The target is small ribosomal subunit protein uS8, or possibly one domain of it. Its binding site spans helices, strands and loops, mixing basic patches with acidic and hydrophobic side chains.

Target sequence: MVIIMSVKSNLFSTLQNASQKSKLYVYVDASKYAYRFLKLLATQGIIKGFSREDLQYKVDLKKILISIKMHSRPGKQVYTKSKHIPVCKNGLGFYVLSTKDGLYTDNQARSLNLGGELVCMISIA

Starting 84-residue minibinder: MKEIELRMFRFLLRKFSGDKKAYEKALKLANNEDLDFDEKVDELEEIIKKSGLSKKDRNKAYTQIDKFIDEYDEEKAAQAKAQQ

Predicted complex (target, then binder):
């Protein structure tokens, strides 16, 4: 059970570690979850972009520090309704929600009246 | 949404035209009414992985599947907003 949840943790830590080391790019294992997460990051301007290379994605990083703080974890999953989605107070961050319709930012989920699992908070420094 | 799934399978079946085993697996998968879009994508990627496609054609197939995921997600978001 722990190994499956560490797949999300490995994605987040790989991205955060590469950003902290000022790497130009990093490889992550391809999956539908990774695609949707990376697409969300690209749309929000957190990464330059990414491309599929066989069984992996090559993620092109920006010169910004990415911090990913897990909110939901095995044994203590955090769910919220659309009206109770927390507001990220630092102004440069946002929450990511896993909804029935996919991964969304806090603002996107509010706009769609969708609740779901509060996966993580992403901030830049 | 069913249209996006059908377009995805039409694309993949064309790619598998020279690989009878992959073609037949993909066709059976397309007609499987017990699987949703995400489950079908998972199975398709396994078919591609085990297929006789070249590395170049596999990469094209994977990249195109990602675009279909994007279209599917955008359509779901549009339908959810229209129901508000």

All structures and binding effects here were computed, not measured. Every swap was made in the binder, on the best design up to that point, called the parent sequence.

## Candidate 1: position 80

The first swap was alanine 80 to arginine, in helix 4, where alanine grazed target Asp101. Predicted binding was improved, and the swap was kept. Arginine formed a salt bridge with Asp101 and lay against target Leu112 and Leu114, which probably outweighed repulsion from target Lys100.

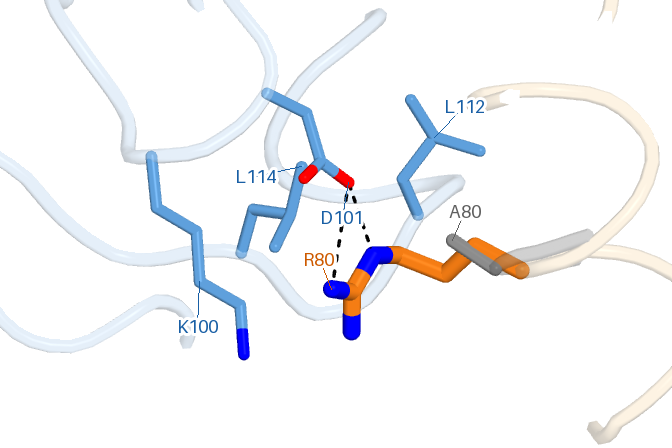
Alanine 80 to arginine near target Lys100, Asp101, Leu112 and Leu114, with the old side chain gray, the new orange and target residues blue. Dashes in these pictures mark polar contacts in a single prediction; the text counts only contacts that most of the models share.

## Candidate 2: positions 42, 66 and 80

This candidate combined aspartate 42 to glutamate, aspartate 66 to alanine and arginine 80 to aspartate. Asp42 had paired with target Lys32, Asp66 with target Tyr35, Arg52 and Tyr57, and Arg80 with target Asp101. Predicted affinity was far lower. No reliable pose emerged; stripping position 66 and putting an acid beside Asp101 were both plausible causes.

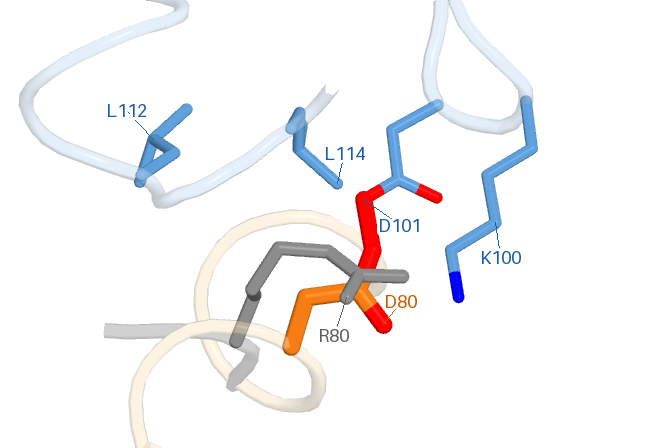
Arginine 80 to aspartate, with target Lys100, Asp101, Leu112 and Leu114.

## Candidate 3: position 73

Aspartate 73 to alanine replaced a helix 4 acid paired with target Arg36. Predicted binding was greatly reduced. The binder could no longer be placed with confidence, suggesting that this salt bridge was an anchor.

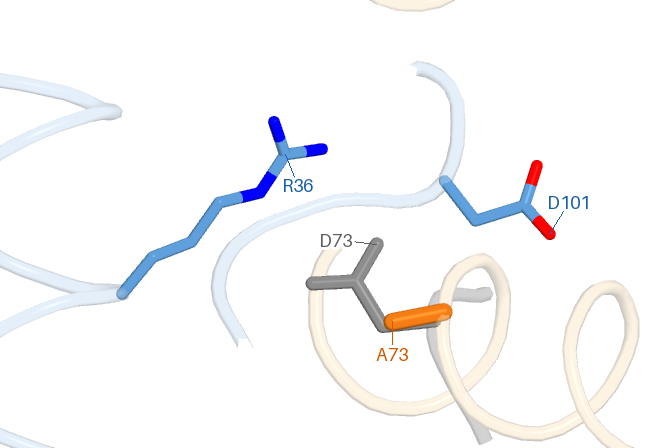
Aspartate 73 to alanine, with target Arg36 and Asp101.

## Candidate 4: position 69

Isoleucine 69 to glutamine changed a helix 4 residue resting on target Lys32 and Tyr35. The candidate was a poorer predicted binder. Its pose was uncertain, perhaps because a polar amide suited the ring and lysine stem less well.

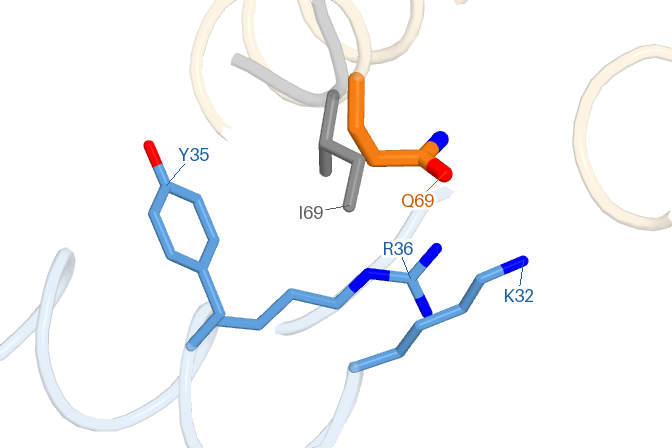
Isoleucine 69 to glutamine, with target Lys32, Tyr35 and Arg36.

## Candidate 5: positions 30 and 81

Alanine 30 to serine, away from the interface, came with lysine 81 to leucine, where lysine brushed target Ser111 and Leu112. Predicted affinity was higher, and both were kept. Leu81 settled against Leu112, and binder Asp70 gained a hydrogen bond to target Tyr35. The hydrophobic pairing may have helped, though it was not tested alone.

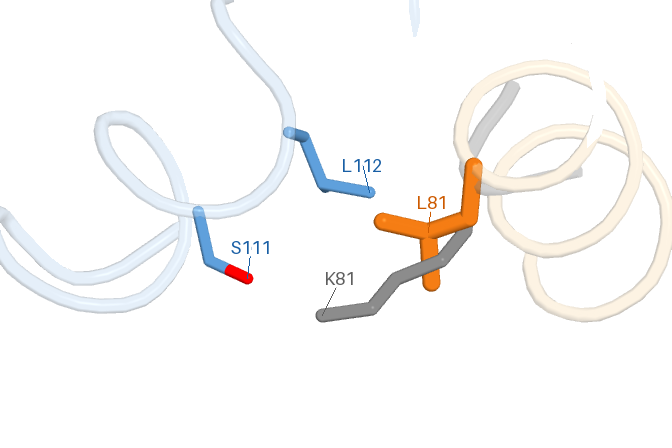
Lysine 81 to leucine, with target Ser111 and Leu112.

## Candidate 6: positions 62 and 63

Next came tyrosine 62 to phenylalanine and threonine 63 to valine, in helix 4. Tyr62 lay across target Arg52, Asp54 and Leu55, while Thr63 skimmed Arg52. This pair was predicted to bind better and joined the parent sequence. Phe62 held the same neighbors and Val63 leaned on Arg52, so this patch seemed to prefer side chains without hydroxyls.

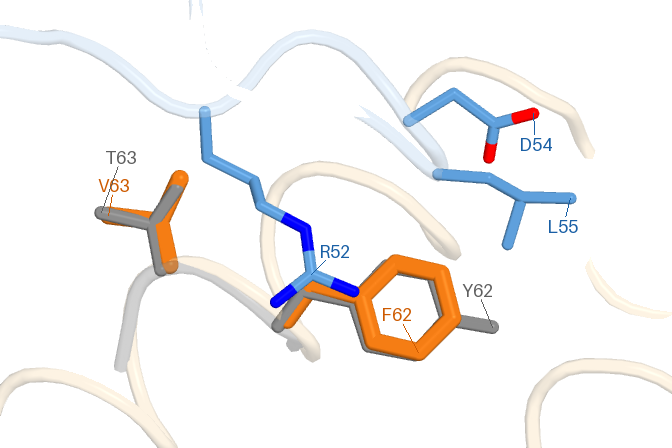
Tyrosine 62 to phenylalanine and threonine 63 to valine, with target Arg52, Asp54 and Leu55.

## Candidate 7: position 58

Arginine 58 to tyrosine replaced the helix 4 partner in a salt bridge with target Asp54. Predicted binding was sharply reduced. Tyrosine hardly reached the target, and binder Asn59 and Phe62 lost their hold on Asp54 too. The charge pair probably steadied this end of the interface.

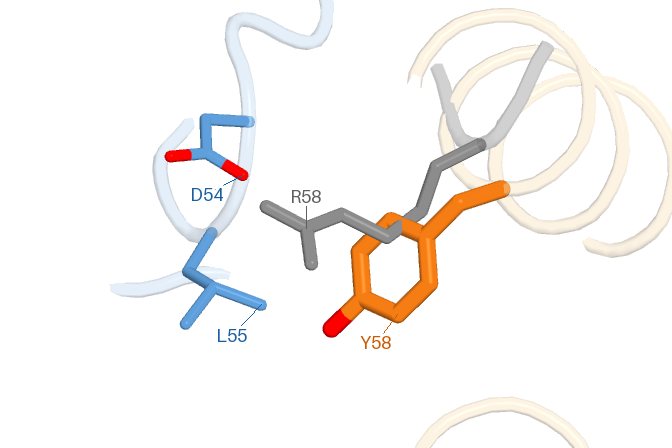
Arginine 58 to tyrosine, with target Asp54 and Leu55.

## Candidate 8: positions 59 and 66

Asparagine 59 to aspartate was paired with aspartate 66 to tryptophan. Asn59 had hydrogen-bonded to the backbone of target Asp54, and Asp66 had engaged target Tyr35, Arg52 and Tyr57. The result was a much poorer predicted binder. Tryptophan spread onto target Phe50 and Ser51 but gave up the Arg52 salt bridge, while Asp59 brought like charge near Asp54. Either could have hurt.

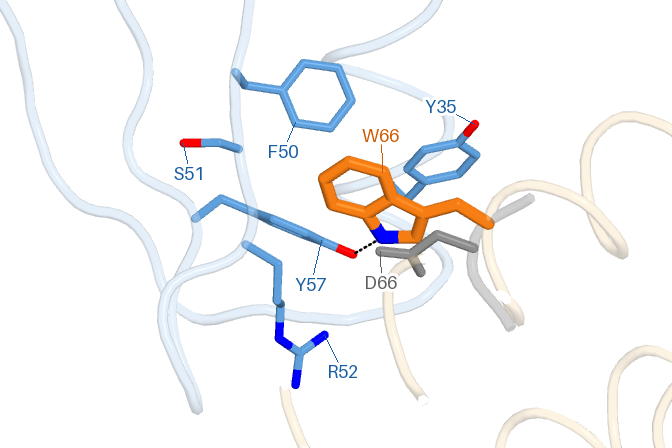
Aspartate 66 to tryptophan, with target Tyr35, Phe50, Ser51, Arg52 and Tyr57.

## Candidate 9: positions 58 and 76

Arginine 58 to glutamine and lysine 76 to asparagine neutralized the partners of target Asp54 and Asp101, respectively. Predicted affinity was much lower. Both salt bridges vanished, a likely cause, although Asn76 still touched Asp101 and binder Lys55 took over pairing with Asp54.

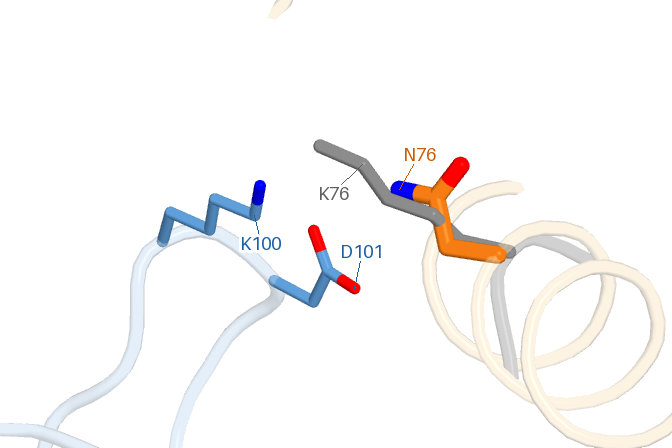
Lysine 76 to asparagine, with target Lys100 and Asp101.

## Candidate 10: position 52

Glycine 52 to serine altered a binder loop with no lasting target contact. Predicted binding was essentially unchanged. Serine also stayed clear of the target and was not retained.

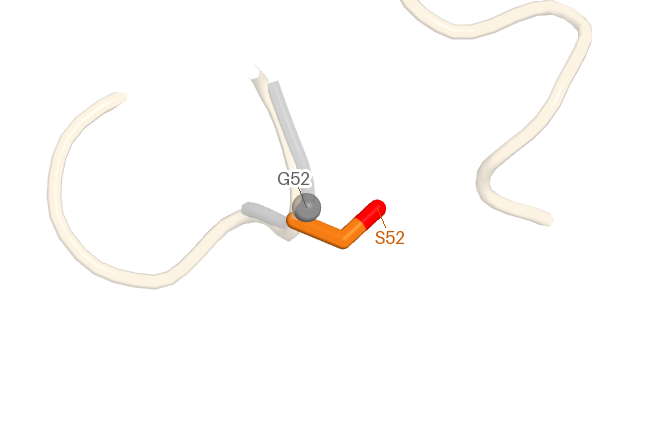
Glycine 52 to serine, with no target residue close enough to draw.

## Candidate 11: position 66

Aspartate 66 to threonine changed only the helix 4 acid set among target Tyr35, Arg52 and Tyr57. It was predicted to bind far worse. Threonine touched just Tyr35, losing the Arg52 salt bridge and Tyr57 hydrogen bond, which suggested that the carboxylate was central here.

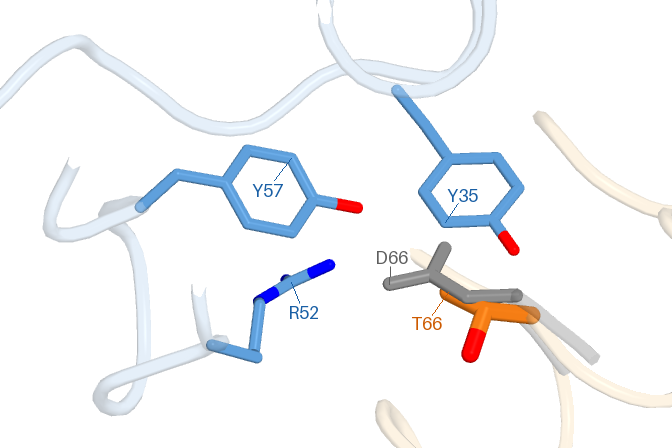
Aspartate 66 to threonine, with target Tyr35, Arg52 and Tyr57.

## Candidate 12: positions 42 and 58

Aspartate 42 to glutamate and arginine 58 to histidine altered the partners of target Lys32 and Asp54, respectively. Predicted binding was strongly reduced. Neither new residue held a stable contact. Losing Arg58 might have been enough, given candidate 7.

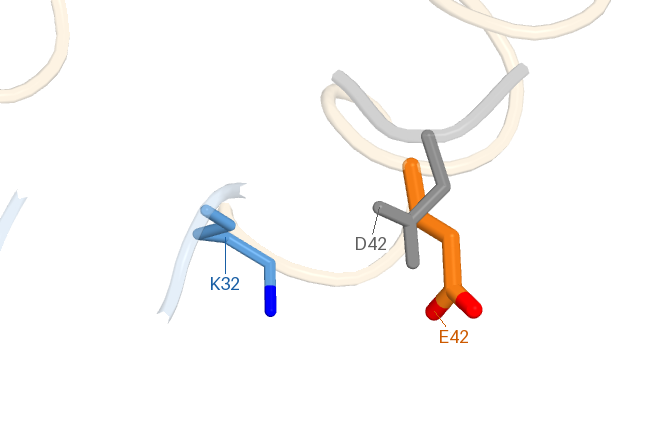
Aspartate 42 to glutamate, with target Lys32.

## Candidate 13: positions 38 and 80

Here aspartate 38 to alanine accompanied arginine 80 to lysine. Asp38, in helix 3, touched target Lys32 and paired with target Arg36; Arg80 reached target Asp101, Leu112 and Leu114. Predicted affinity was far lower. Ala38 lost the Arg36 salt bridge, and Lys80 kept its charge pair but let go of Leu112. Both losses may have contributed.

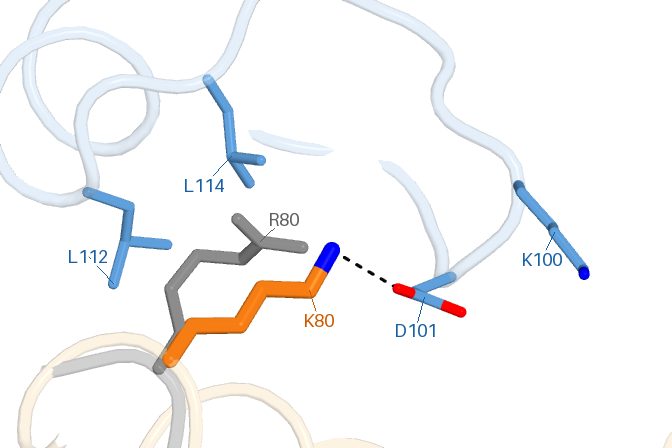
Arginine 80 to lysine, with target Lys100, Asp101, Leu112 and Leu114.

## Candidate 14: positions 45 and 72

The swaps were glutamate 45 to tyrosine and tyrosine 72 to tryptophan. Glu45, in helix 3, paired with target Arg52, while Tyr72 had no regular contact. This was a better predicted binder and became the parent sequence. Tyr45 rested on target Lys32, and Trp72 stayed off the interface. The old salt bridge was apparently dispensable, perhaps because binder Asp66 also served Arg52.

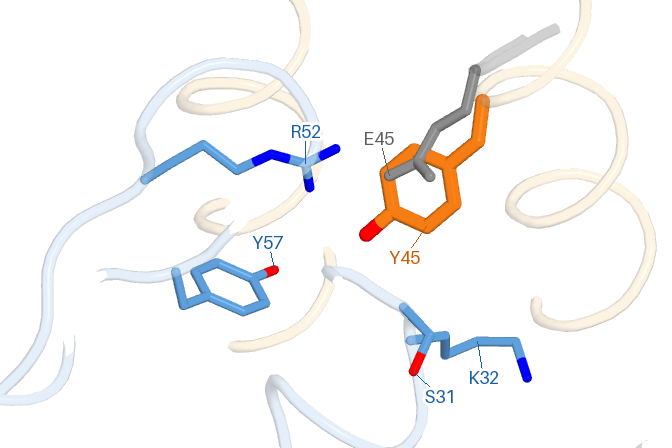
Glutamate 45 to tyrosine, with target Ser31, Lys32, Arg52 and Tyr57.

## Candidate 15: positions 69 and 73

Isoleucine 69 to histidine was tried with aspartate 73 to tyrosine. Ile69 covered target Lys32, Tyr35 and Arg36, and Asp73 paired with Arg36. Predicted binding was heavily reduced. His69 retained only Lys32. Tyr73 touched target Arg36, Asp101 and Gly102, but Arg36 lost its salt bridges to both position 73 and binder Asp38, which added bulk seemingly could not replace.

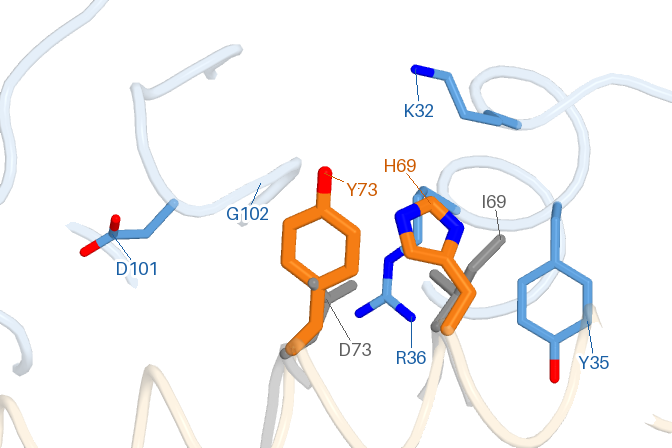
Aspartate 73 to tyrosine and isoleucine 69 to histidine, with target Lys32, Tyr35, Arg36, Asp101 and Gly102.

## Candidate 16: positions 1, 42 and 69

This candidate carried methionine 1 to proline, aspartate 42 to glutamate and isoleucine 69 to leucine. Met1 was off the interface, Asp42 paired with target Lys32, and Ile69 covered target Lys32, Tyr35 and Arg36. Predicted affinity was about the same, so the parent sequence stood. Glu42 and Leu69 preserved those contacts, suggesting that similar chemistry was tolerated at both positions.

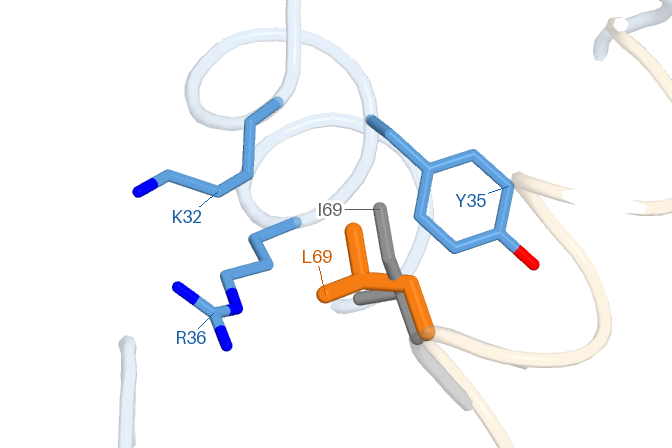
Isoleucine 69 to leucine, with target Lys32, Tyr35 and Arg36.

## Candidate 17: positions 58 and 70

Arginine 58 to methionine came with aspartate 70 to serine. Arg58 had paired with target Asp54, while Asp70 hydrogen-bonded to target Tyr35 and paired with target Lys39. The candidate was predicted to bind worse. Ser70 held Tyr35 but not Lys39, and Met58 lost touch with the target, probably the costlier change given earlier swaps there.

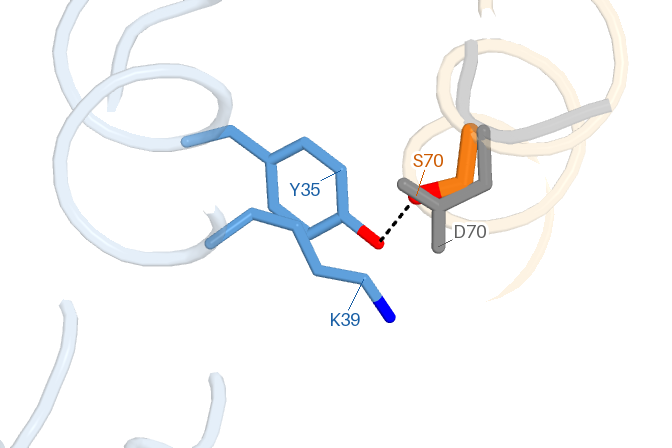
Aspartate 70 to serine, with target Tyr35 and Lys39.

## Candidate 18: positions 3, 69 and 70

The swaps were glutamate 3 to glycine, isoleucine 69 to leucine and aspartate 70 to glycine. Glu3 was off the interface, Ile69 covered target Lys32, Tyr35 and Arg36, and Asp70 engaged target Tyr35 and Lys39. Predicted binding was improved, and all were kept. Leu69 lay on Lys32 and Tyr35, which Gly70 only grazed. Binder Asp38 and Asp66 gained backbone hydrogen bonds with Lys32 and Tyr35, respectively. Closer seating was possible, but the contacts did not clearly explain the gain.

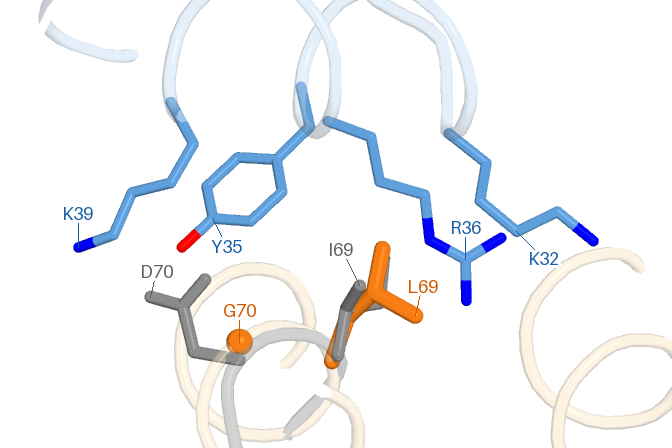
Isoleucine 69 to leucine and aspartate 70 to glycine, with target Lys32, Tyr35, Arg36 and Lys39.

## What the target wants

Candidate 18 was the best overall, carrying the swaps from candidates 1, 5, 6 and 14 as well. It had a confidently modelled interface and was predicted to bind far better than the starting design.

Final sequence: MKGIELRMFRFLLRKFSGDKKAYEKALKLSNNEDLDFDEKVDELYEIIKKSGLSKKDRNKAFVQIDKFLGEWDEEKAAQRLAQQ

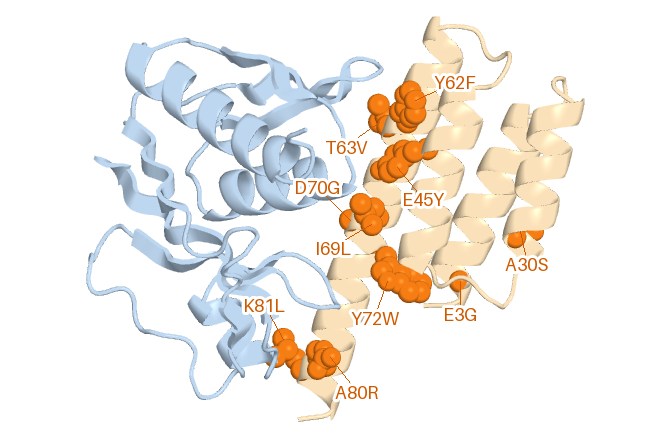
The final complex, with the target pale blue, the binder pale orange and side chains that differ from the start as orange spheres.

The predictions favored matched charges, mostly along helix 4. Single swaps gave the clearest support to binder Arg58 facing target Asp54, Asp66 facing Arg52 and Tyr57, Asp73 facing Arg36, and Arg80 reaching Asp101 and the nearby leucines. Combined swaps gave weaker support to acids at binder positions 38 and 42, near target Arg36 and Lys32, and to binder Lys76 near Asp101.

Around those anchors, the predictions favored nonpolar side chains: binder Phe62 and Val63 over target Arg52, leucine or isoleucine at 69 against target Tyr35, and Leu81 against target Leu112. The acids at binder positions 45 and 70 were expendable. The swaps to avoid were those that neutralized an anchor, even when an aromatic ring added contact, or made position 69 polar.